# Side-chain replacements in a nanobody against Synergistales acylphosphatase

The target was acylphosphatase from Synergistales: MMPLKEAYVRVSGIVQGVGYRWQAIQKAESLGLKGWIRNRPDGDVDAILQGEETAVMDMIDWMRKGPPHAVVRNVSVQWSFPVNLFEDFRIRGY

Starting nanobody (VHH), numbered sequentially along the chain: DVQLQASGGGSVQAGGSLRLSCVASQNISRFYAMGWYRQVPGSQRERVALISSDRINYAGSVEGRFTISRDNAKNSIYLQMNNLKPEDSAVYYCRALSTRSYWGQGTQVTVSS

Modelled complex:
């Protein structure tokens, strides 16, 4: 039984208005991840990724590239202990 | 408070067709997206199709065979399922995606070989 992992991920660049959240939701769900994704007022995208460690790492790898029209300049990752369990992957602040 | 009612499930032979409907109790333009998910016993719920105001996604296993559509005037989404396979047998759930997820009650689809 693999332990549940959680990461807070923040992405900067040309990442809003390019379908980033749309594709991220689909990628996260295909990996069995829970959590959320959000457009920030400062132009960044951030997310909580909760799930199996390999799946979280695969999602982070995808987030470094983003959808075809994104320009990802920086990705920061903070791993944490999952306190609040998510039941699905959803959107915040749209 | 959002309520979703799914219907249209049933039993068909392989190669057959079914059309699922999902009616929302509120204006569906307020949601980020809506979609269909399916689940077989013992497995996690999987995305089948997702539709927003300007985008559509299909799972690879159903692309070319299933068509999702939306009718804002009727607060409804639909799933036309053609060329059904036994592997498509599952409970199908309607979902409305916003800052919360809203789920309908499932409708059973059974495809016999």
């Amino acid at each position: 039984m693999m332990p549940l992992k959680e990461a807070y991920v923040r992405v900067s660049g040309i990442v809003q208005g390019v379908g980033y959240r749309w594709q991220a939701i689909q990628k996260a769900e295909s990996l069995g991840l829970k959590g959320w994704i959000r457009n920030r007022p400062d132009g960044d995208v951030d997310a909580i990724l909760q799930g199996e460690e390999t799946a979280v790492m695969d999602m982070i790898d995808w987030m470094r590239k983003g959808p075809p029209h994104a320009v990802v300049r920086n990705v920061s990752v903070q791993w944490s202990f999952p306190v609040n369990l998510f039941e699905d992957f959803r959107i915040r602040g749209y | 408070d959002v309520q979703l009612q799914a219907s249209g499930g049933g039993s068909v032979q392989a190669g057959g067709s079914l059309r699922l409907s999902c009616v929302a109790s509120q204006n569906i333009s307020r949601f980020y997206a809506m979609g269909w998910y399916r689940q077989v016993p013992g497995s996690q719920r999987e995305r089948v199709a997702l539709i927003s105001s300007d985008r559509i996604n299909y799972a690879g296993s159903v692309e070319g065979r299933f068509t999702i559509s939306r009718d804002n005037a009727k607060n409804s989404i639909y799933l036309q399922m053609n060329n059904l396979k036994p592997e498509d047998s599952a409970v199908y759930y309607c979902r409305a995606l916003s800052t919360r997820s809203y789920w309908g009650q499932g409708t059973q689809v059974t495809v016999s070989s």

All structures and binding effects described here were predicted by computation, not measured.

## p.Tyr32Phe and p.Ser98Ala

In the binder's CDR1, Tyr32 lay against target Arg21, Ile25, Ile91 and Tyr94 and hydrogen-bonded to the backbone of target Trp22. Ser98, in CDR3, only grazed target Arg90, Ile91 and Tyr94.

With both replaced, the variant ranked higher and became the current lead. Phe32 gave up the hydrogen bond but kept the packing and extended it to Trp22, while Ala98 remained peripheral. A plain aromatic ring may suit this largely nonpolar patch, though neither replacement was tested alone.

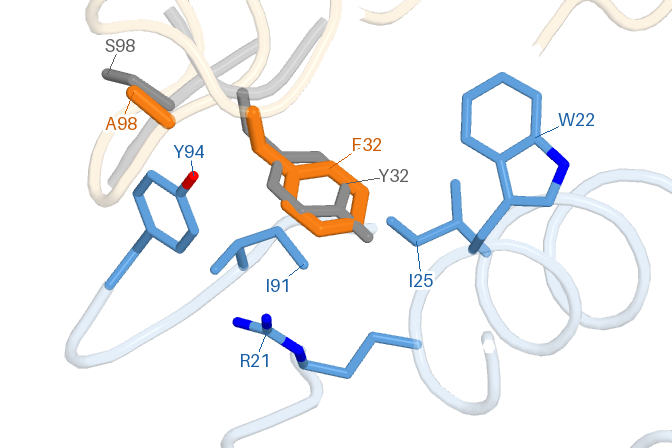
Binder p.Tyr32Phe and p.Ser98Ala (old side chains gray, new orange) with target Arg21, Trp22, Ile25, Ile91 and Tyr94 (blue). Throughout, dashed lines are the polar contacts of just the one model drawn; the discussion ignores those that don't recur across predictions.

## p.Leu97Val and p.Thr99Asp

Within CDR3, Leu97 touched target Ile25, Arg90 and Ile91, and Thr99 rested on target Gly93 and Tyr94.

The pair was predicted to strengthen binding and was carried forward. Val97 retained only Ile25, which binder Phe32 let go. Asp99 packed against target Arg92, both Ala98 and Asp99 formed backbone hydrogen bonds with target Ile91, and binder Ser101 gained a hydrogen bond to target Glu87. The smaller valine may have let the two backbones pair, with aspartate's charge suiting an arginine-rich loop.

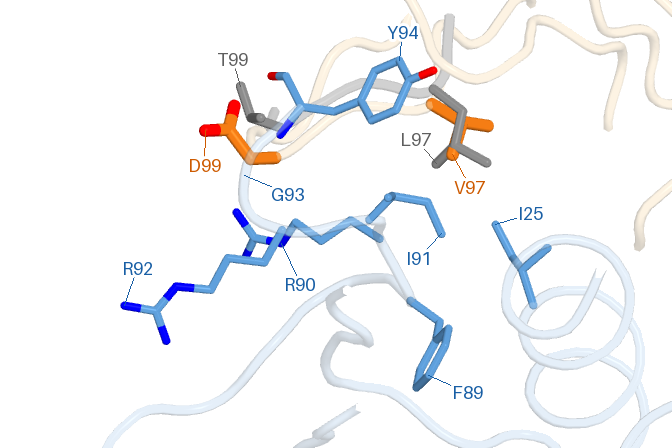
Binder p.Leu97Val and p.Thr99Asp with target Ile25 and Phe89 through Tyr94.

## p.Ile56Pro and p.Asp99Pro

Ile56, in CDR2, hardly reached target Trp22, whereas Asp99 held target Ile91 through its backbone and leaned on Arg92.

This variant ranked far lower and yielded no reliable pose. Proline lacks an amide hydrogen and restricts the main chain, so it could have disrupted the pairing at position 99 or distorted CDR2.

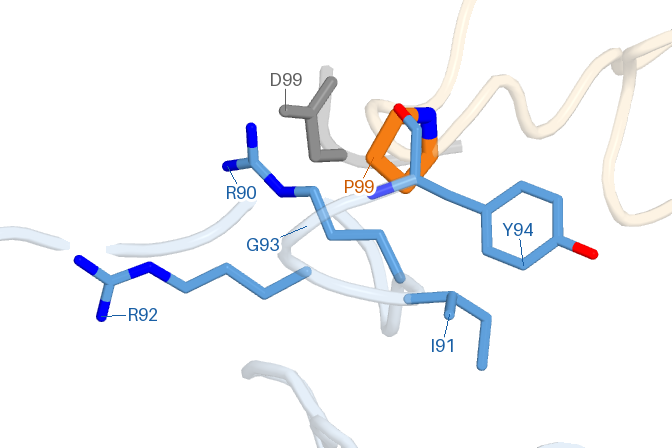
Binder p.Asp99Pro, overlaid on the lead's pose, with target Arg90 through Tyr94.

## p.Phe32Val and p.Ala98Val

The binder's Phe32 sat among target Arg21, Trp22, Ile91 and Tyr94, and Ala98 was backbone-bonded to Ile91.

The two valines were predicted to destabilize the complex severely, and the binder could not be placed with confidence. Valine probably covered too little of the ring's patch at 32, crowded the paired backbones at 98, or both.

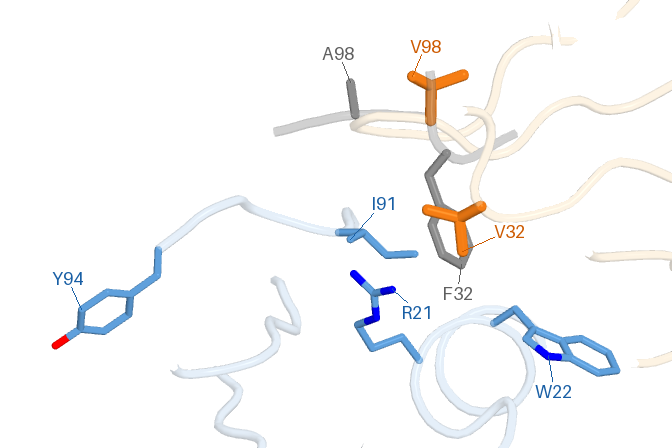
Binder p.Phe32Val and p.Ala98Val with target Arg21, Trp22, Ile91 and Tyr94.

## p.Ser52Trp and p.Arg55Ile

Ser52 and Arg55, both in CDR2, packed against the target's Trp22.

Their replacement ranked much worse. The binder adopted a different pose, with Trp52 against target Leu4, Lys34, Gln50, Gly51 and Leu85 and hydrogen-bonded to the Phe86 backbone; Ile55 made only glancing contact. The original site may have lacked room for a second indole beside Trp22.

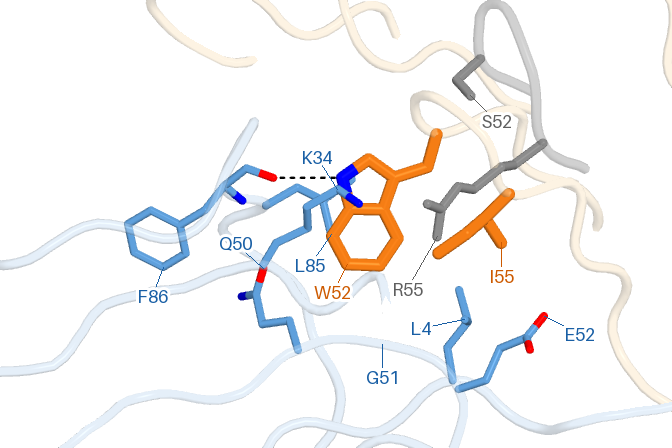
Binder p.Ser52Trp and p.Arg55Ile, with the binders superposed, beside target Leu4, Lys34, Gln50, Gly51, Glu52, Leu85 and Phe86.

## p.Ala98Ile and p.Arg100Trp

Ala98 contributed its backbone bond to target Ile91, and its CDR3 neighbor Arg100 just brushed target Arg90.

Predicted binding weakened sharply, with no dependable pose. As with valine, a branched side chain at 98 may have obstructed backbone pairing, although the bulky Trp100 could also have been responsible.

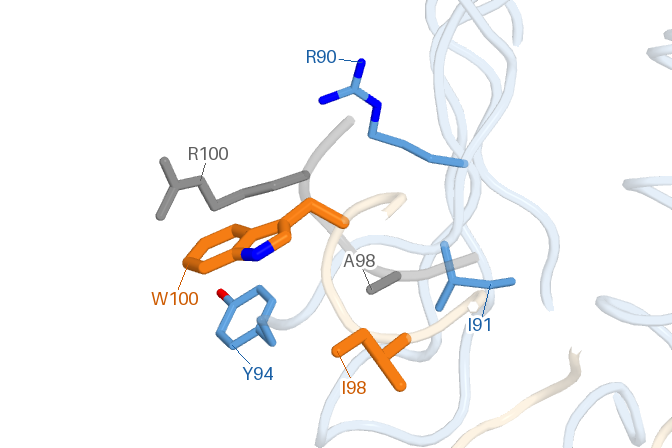
Binder p.Ala98Ile and p.Arg100Trp with target Arg90, Ile91 and Tyr94.

## p.Asn57Thr and p.Arg95Asn

Asn57, in CDR2, packed against and hydrogen-bonded to target Gln26. Arg95, at the base of CDR3, formed salt bridges with target Glu29 and Asp88 and a hydrogen bond to the Phe89 backbone.

The variant ranked well below the current lead, and its pose shifted. Thr57 had no lasting contact, and Asn95 only skimmed Gln26. Binder Ala33 and Val97 moved onto target Trp22, while Tyr37 lost its bond to target Glu29 and Phe32 left target Arg21 and Tyr94. A short, neutral asparagine probably could not bridge the target's acidic residues.

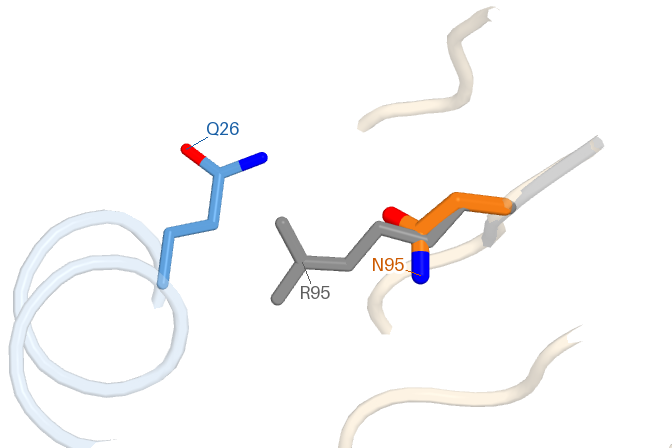
Binder p.Arg95Asn, with the binders superposed, beside target Gln26.

## p.Arg30Asp and p.Arg95Val

In CDR1, Arg30 had only marginal contact with target Tyr94, while Arg95 linked target Glu29, Asp88 and Phe89.

These replacements were predicted to destabilize the complex greatly, and no trustworthy pose emerged. Losing the charge and reach of Arg95 seemed the likelier cause, though the charge reversal at 30 may have contributed.

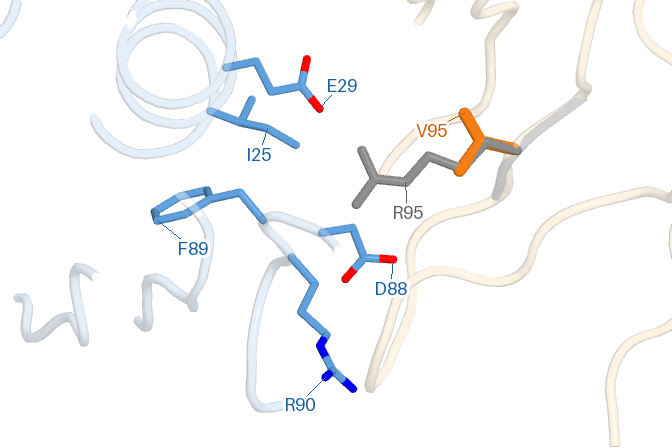
Binder p.Arg95Val, overlaid on the lead's pose, with target Ile25, Glu29, Asp88, Phe89 and Arg90.

## p.Asn57Asp and p.Arg95Ile

The binder's Asn57 was bonded to target Gln26, and its Arg95 to target Glu29, Asp88 and Phe89.

The variant fell far down the ranking, its placement uncertain. Isoleucine offered the carboxylates no polar partner, and Asp57 added negative charge facing a helix that already carried Glu29. Either could have mattered.

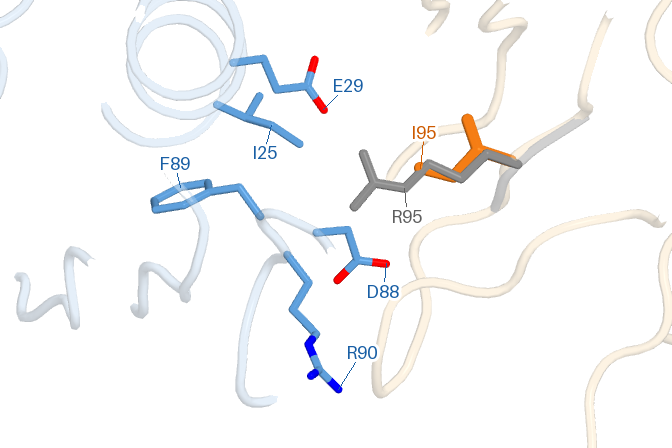
Binder p.Arg95Ile, overlaid on the lead's pose, with target Ile25, Glu29, Asp88, Phe89 and Arg90.

## p.Leu50Ile and p.Asn57Arg

Leu50, in CDR2, rested on target Trp22, one helical turn from the Gln26 held by binder Asn57.

This combination was predicted to weaken binding greatly and gave no convincing pose, even with Arg95 intact. Isoleucine branches nearer the backbone than leucine and arginine is much longer than asparagine, so either may have spoiled the fit against the helix.

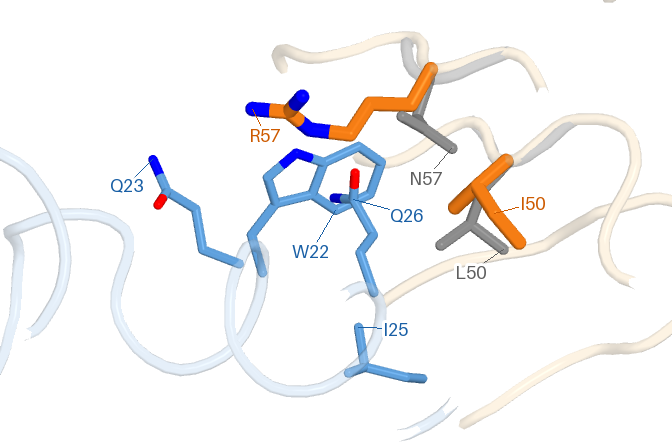
Binder p.Leu50Ile and p.Asn57Arg, overlaid on the lead's pose, with target Trp22, Gln23, Ile25 and Gln26.

## p.Phe32Trp and p.Leu50Tyr

Binder Phe32 and Leu50 both touched target Trp22, with Phe32 also reaching Arg21, Ile91 and Tyr94.

Enlarging both ranked far worse and left the pose unresolved. The space around Trp22 was probably too tight for one or both larger side chains.

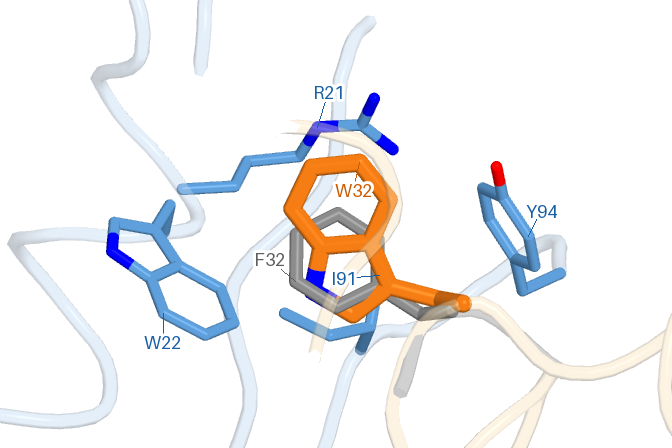
Binder p.Phe32Trp, overlaid on the lead's pose, with target Arg21, Trp22, Ile91 and Tyr94.

## p.Asn57Asp and p.Arg95Gly

Here binder Asn57, the partner of target Gln26, was replaced alongside Arg95, the bridge between target Glu29 and Asp88.

Again the complex was predicted to be much less stable, with no credible pose. With Asp57 present, glycine at 95 fared no better in kind than isoleucine had, suggesting that missing polar contacts mattered more than bulk.

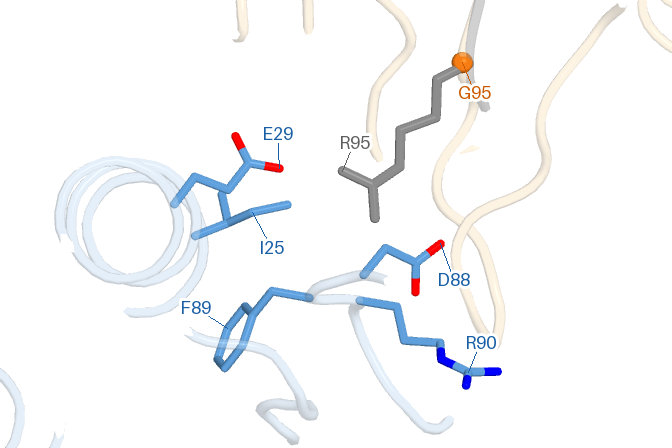
Binder p.Arg95Gly, overlaid on the lead's pose, with target Ile25, Glu29, Asp88, Phe89 and Arg90.

## p.Asn57Ile and p.Asp99Arg

Binder Asn57 engaged target Gln26 on the helix, and Asp99 engaged Ile91 and Arg92 on the terminal loop.

The variant ranked much lower. It docked differently, with Ile57 grazing target Phe81 and Arg99 making a backbone hydrogen bond with target Lys34. Isoleucine's side chain could not hydrogen-bond to Gln26, and Arg99 may have been repelled by target Arg90 and Arg92.

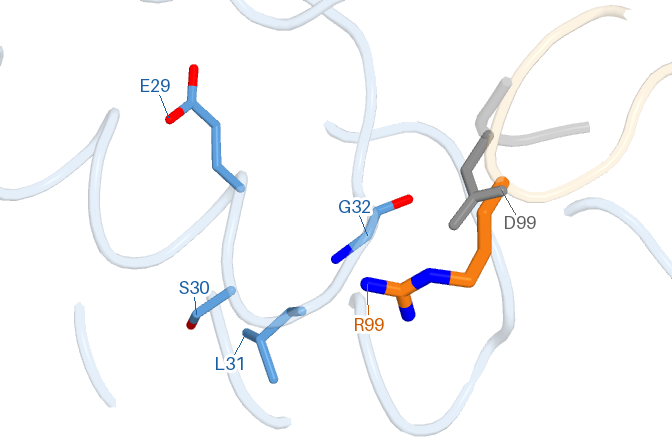
Binder p.Asp99Arg, with the binders superposed, beside target Glu29, Ser30, Leu31 and Gly32.

## p.Phe32Tyr and p.Asp99Thr

These replacements restored the starting residues in place of Phe32, which contacted target Arg21, Trp22, Ile91 and Tyr94, and Asp99, which contacted Ile91 and Arg92.

Binding was predicted to weaken substantially. Tyr32 regained Ile25 and its bond to the Trp22 backbone but left Tyr94. Thr99 barely met the target loop, backbone pairing with Ile91 vanished, and binder Val97 and Ser101 lost target Ile25 and Glu87, respectively. Val97 thus appeared insufficient to seat CDR3 without Phe32, Asp99 or both.

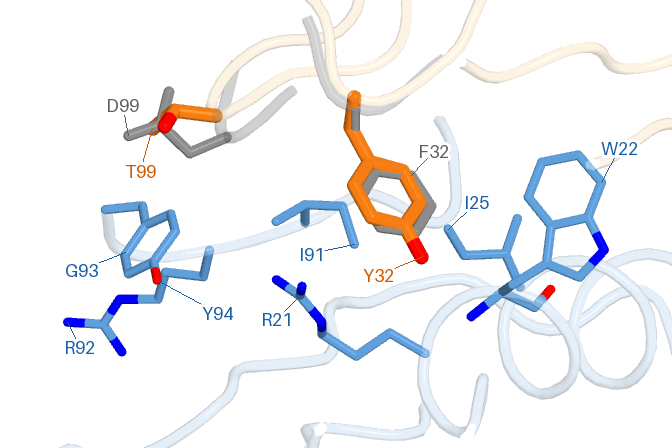
Binder p.Phe32Tyr and p.Asp99Thr with target Arg21, Trp22, Ile25 and Ile91 through Tyr94.

## p.Arg55Lys and p.Ala98Ser

Binder Arg55 lay on target Trp22, and Ala98 paired through its backbone with target Ile91.

This variant ranked higher and became the current lead. Lys55 kept the Trp22 contact, and Ser98, the starting residue, kept the backbone bond. Both replacements were conservative, and the unchanged contacts did not explain the gain.

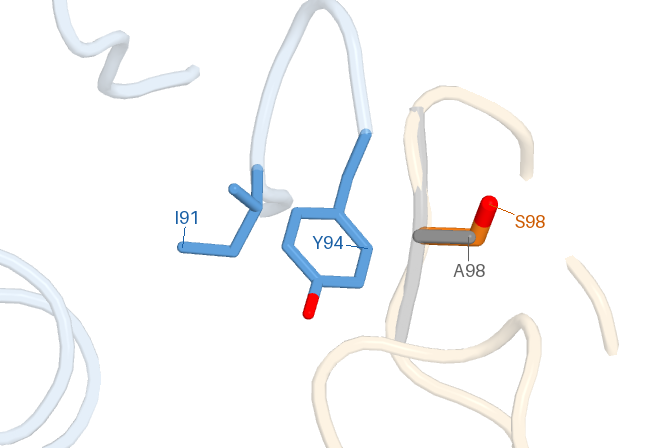
Binder p.Ala98Ser with target Ile91 and Tyr94.

## p.Ser98Pro and p.Asp99Glu

Ser98 and Asp99 both made backbone bonds to target Ile91, with Asp99 also touching Arg92.

The pair ranked far below the current lead and produced no reliable pose. Proline probably disturbed the backbone pairing; glutamate kept the charge, but its extra length may also have fitted poorly.

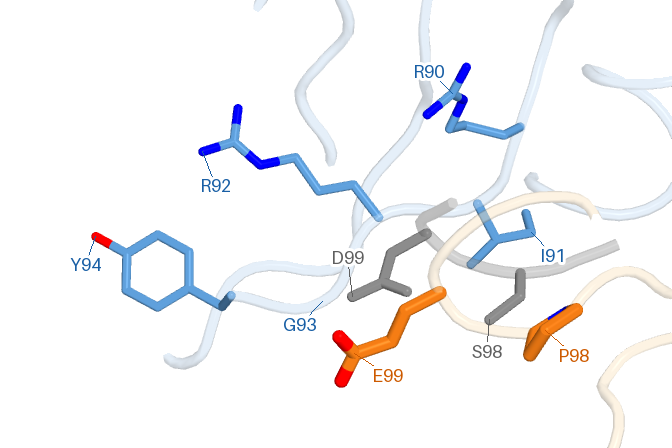
Binder p.Ser98Pro and p.Asp99Glu with target Arg90 through Tyr94.

## The final design and what the target favors

The best design carried p.Tyr32Phe, p.Arg55Lys, p.Leu97Val and p.Thr99Asp, with position 98 back at serine. It ranked far above the start, and its interface was predicted with confidence.

Final sequence: DVQLQASGGGSVQAGGSLRLSCVASQNISRFFAMGWYRQVPGSQRERVALISSDKINYAGSVEGRFTISRDNAKNSIYLQMNNLKPEDSAVYYCRAVSDRSYWGQGTQVTVSS

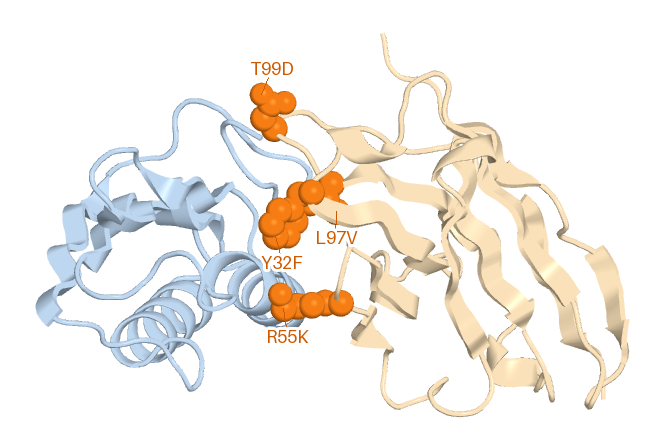
The final complex, with the target pale blue, the binder pale orange and side chains differing from the start as orange spheres.

Because replacements came in pairs, preferences at individual positions remain inferences. Around target Trp22, the predictions favored phenylalanine at binder position 32, leucine at 50, a small serine at 52 and lysine at 55, with Val97 against Ile25. Target Gln26 was best served by the neutral amide of Asn57.

The target's acidic residues appeared to need Arg95, bridging Glu29 and Asp88. Binder Tyr37 and Arg47 also engaged Glu29, Ser101 bonded to Glu87 and Asp88, and Trp103 to Asp88. Along the target's terminal loop, the predictions favored backbone pairing with Ile91, using serine or alanine at 98 and aspartate at 99, beside Arg92.

They disfavored variants that replaced Arg95 or Asn57, added bulk around Trp22, shrank the ring at 32 to valine, branched the side chain at 98, put proline at 98 or 99, or placed a positive charge at 99.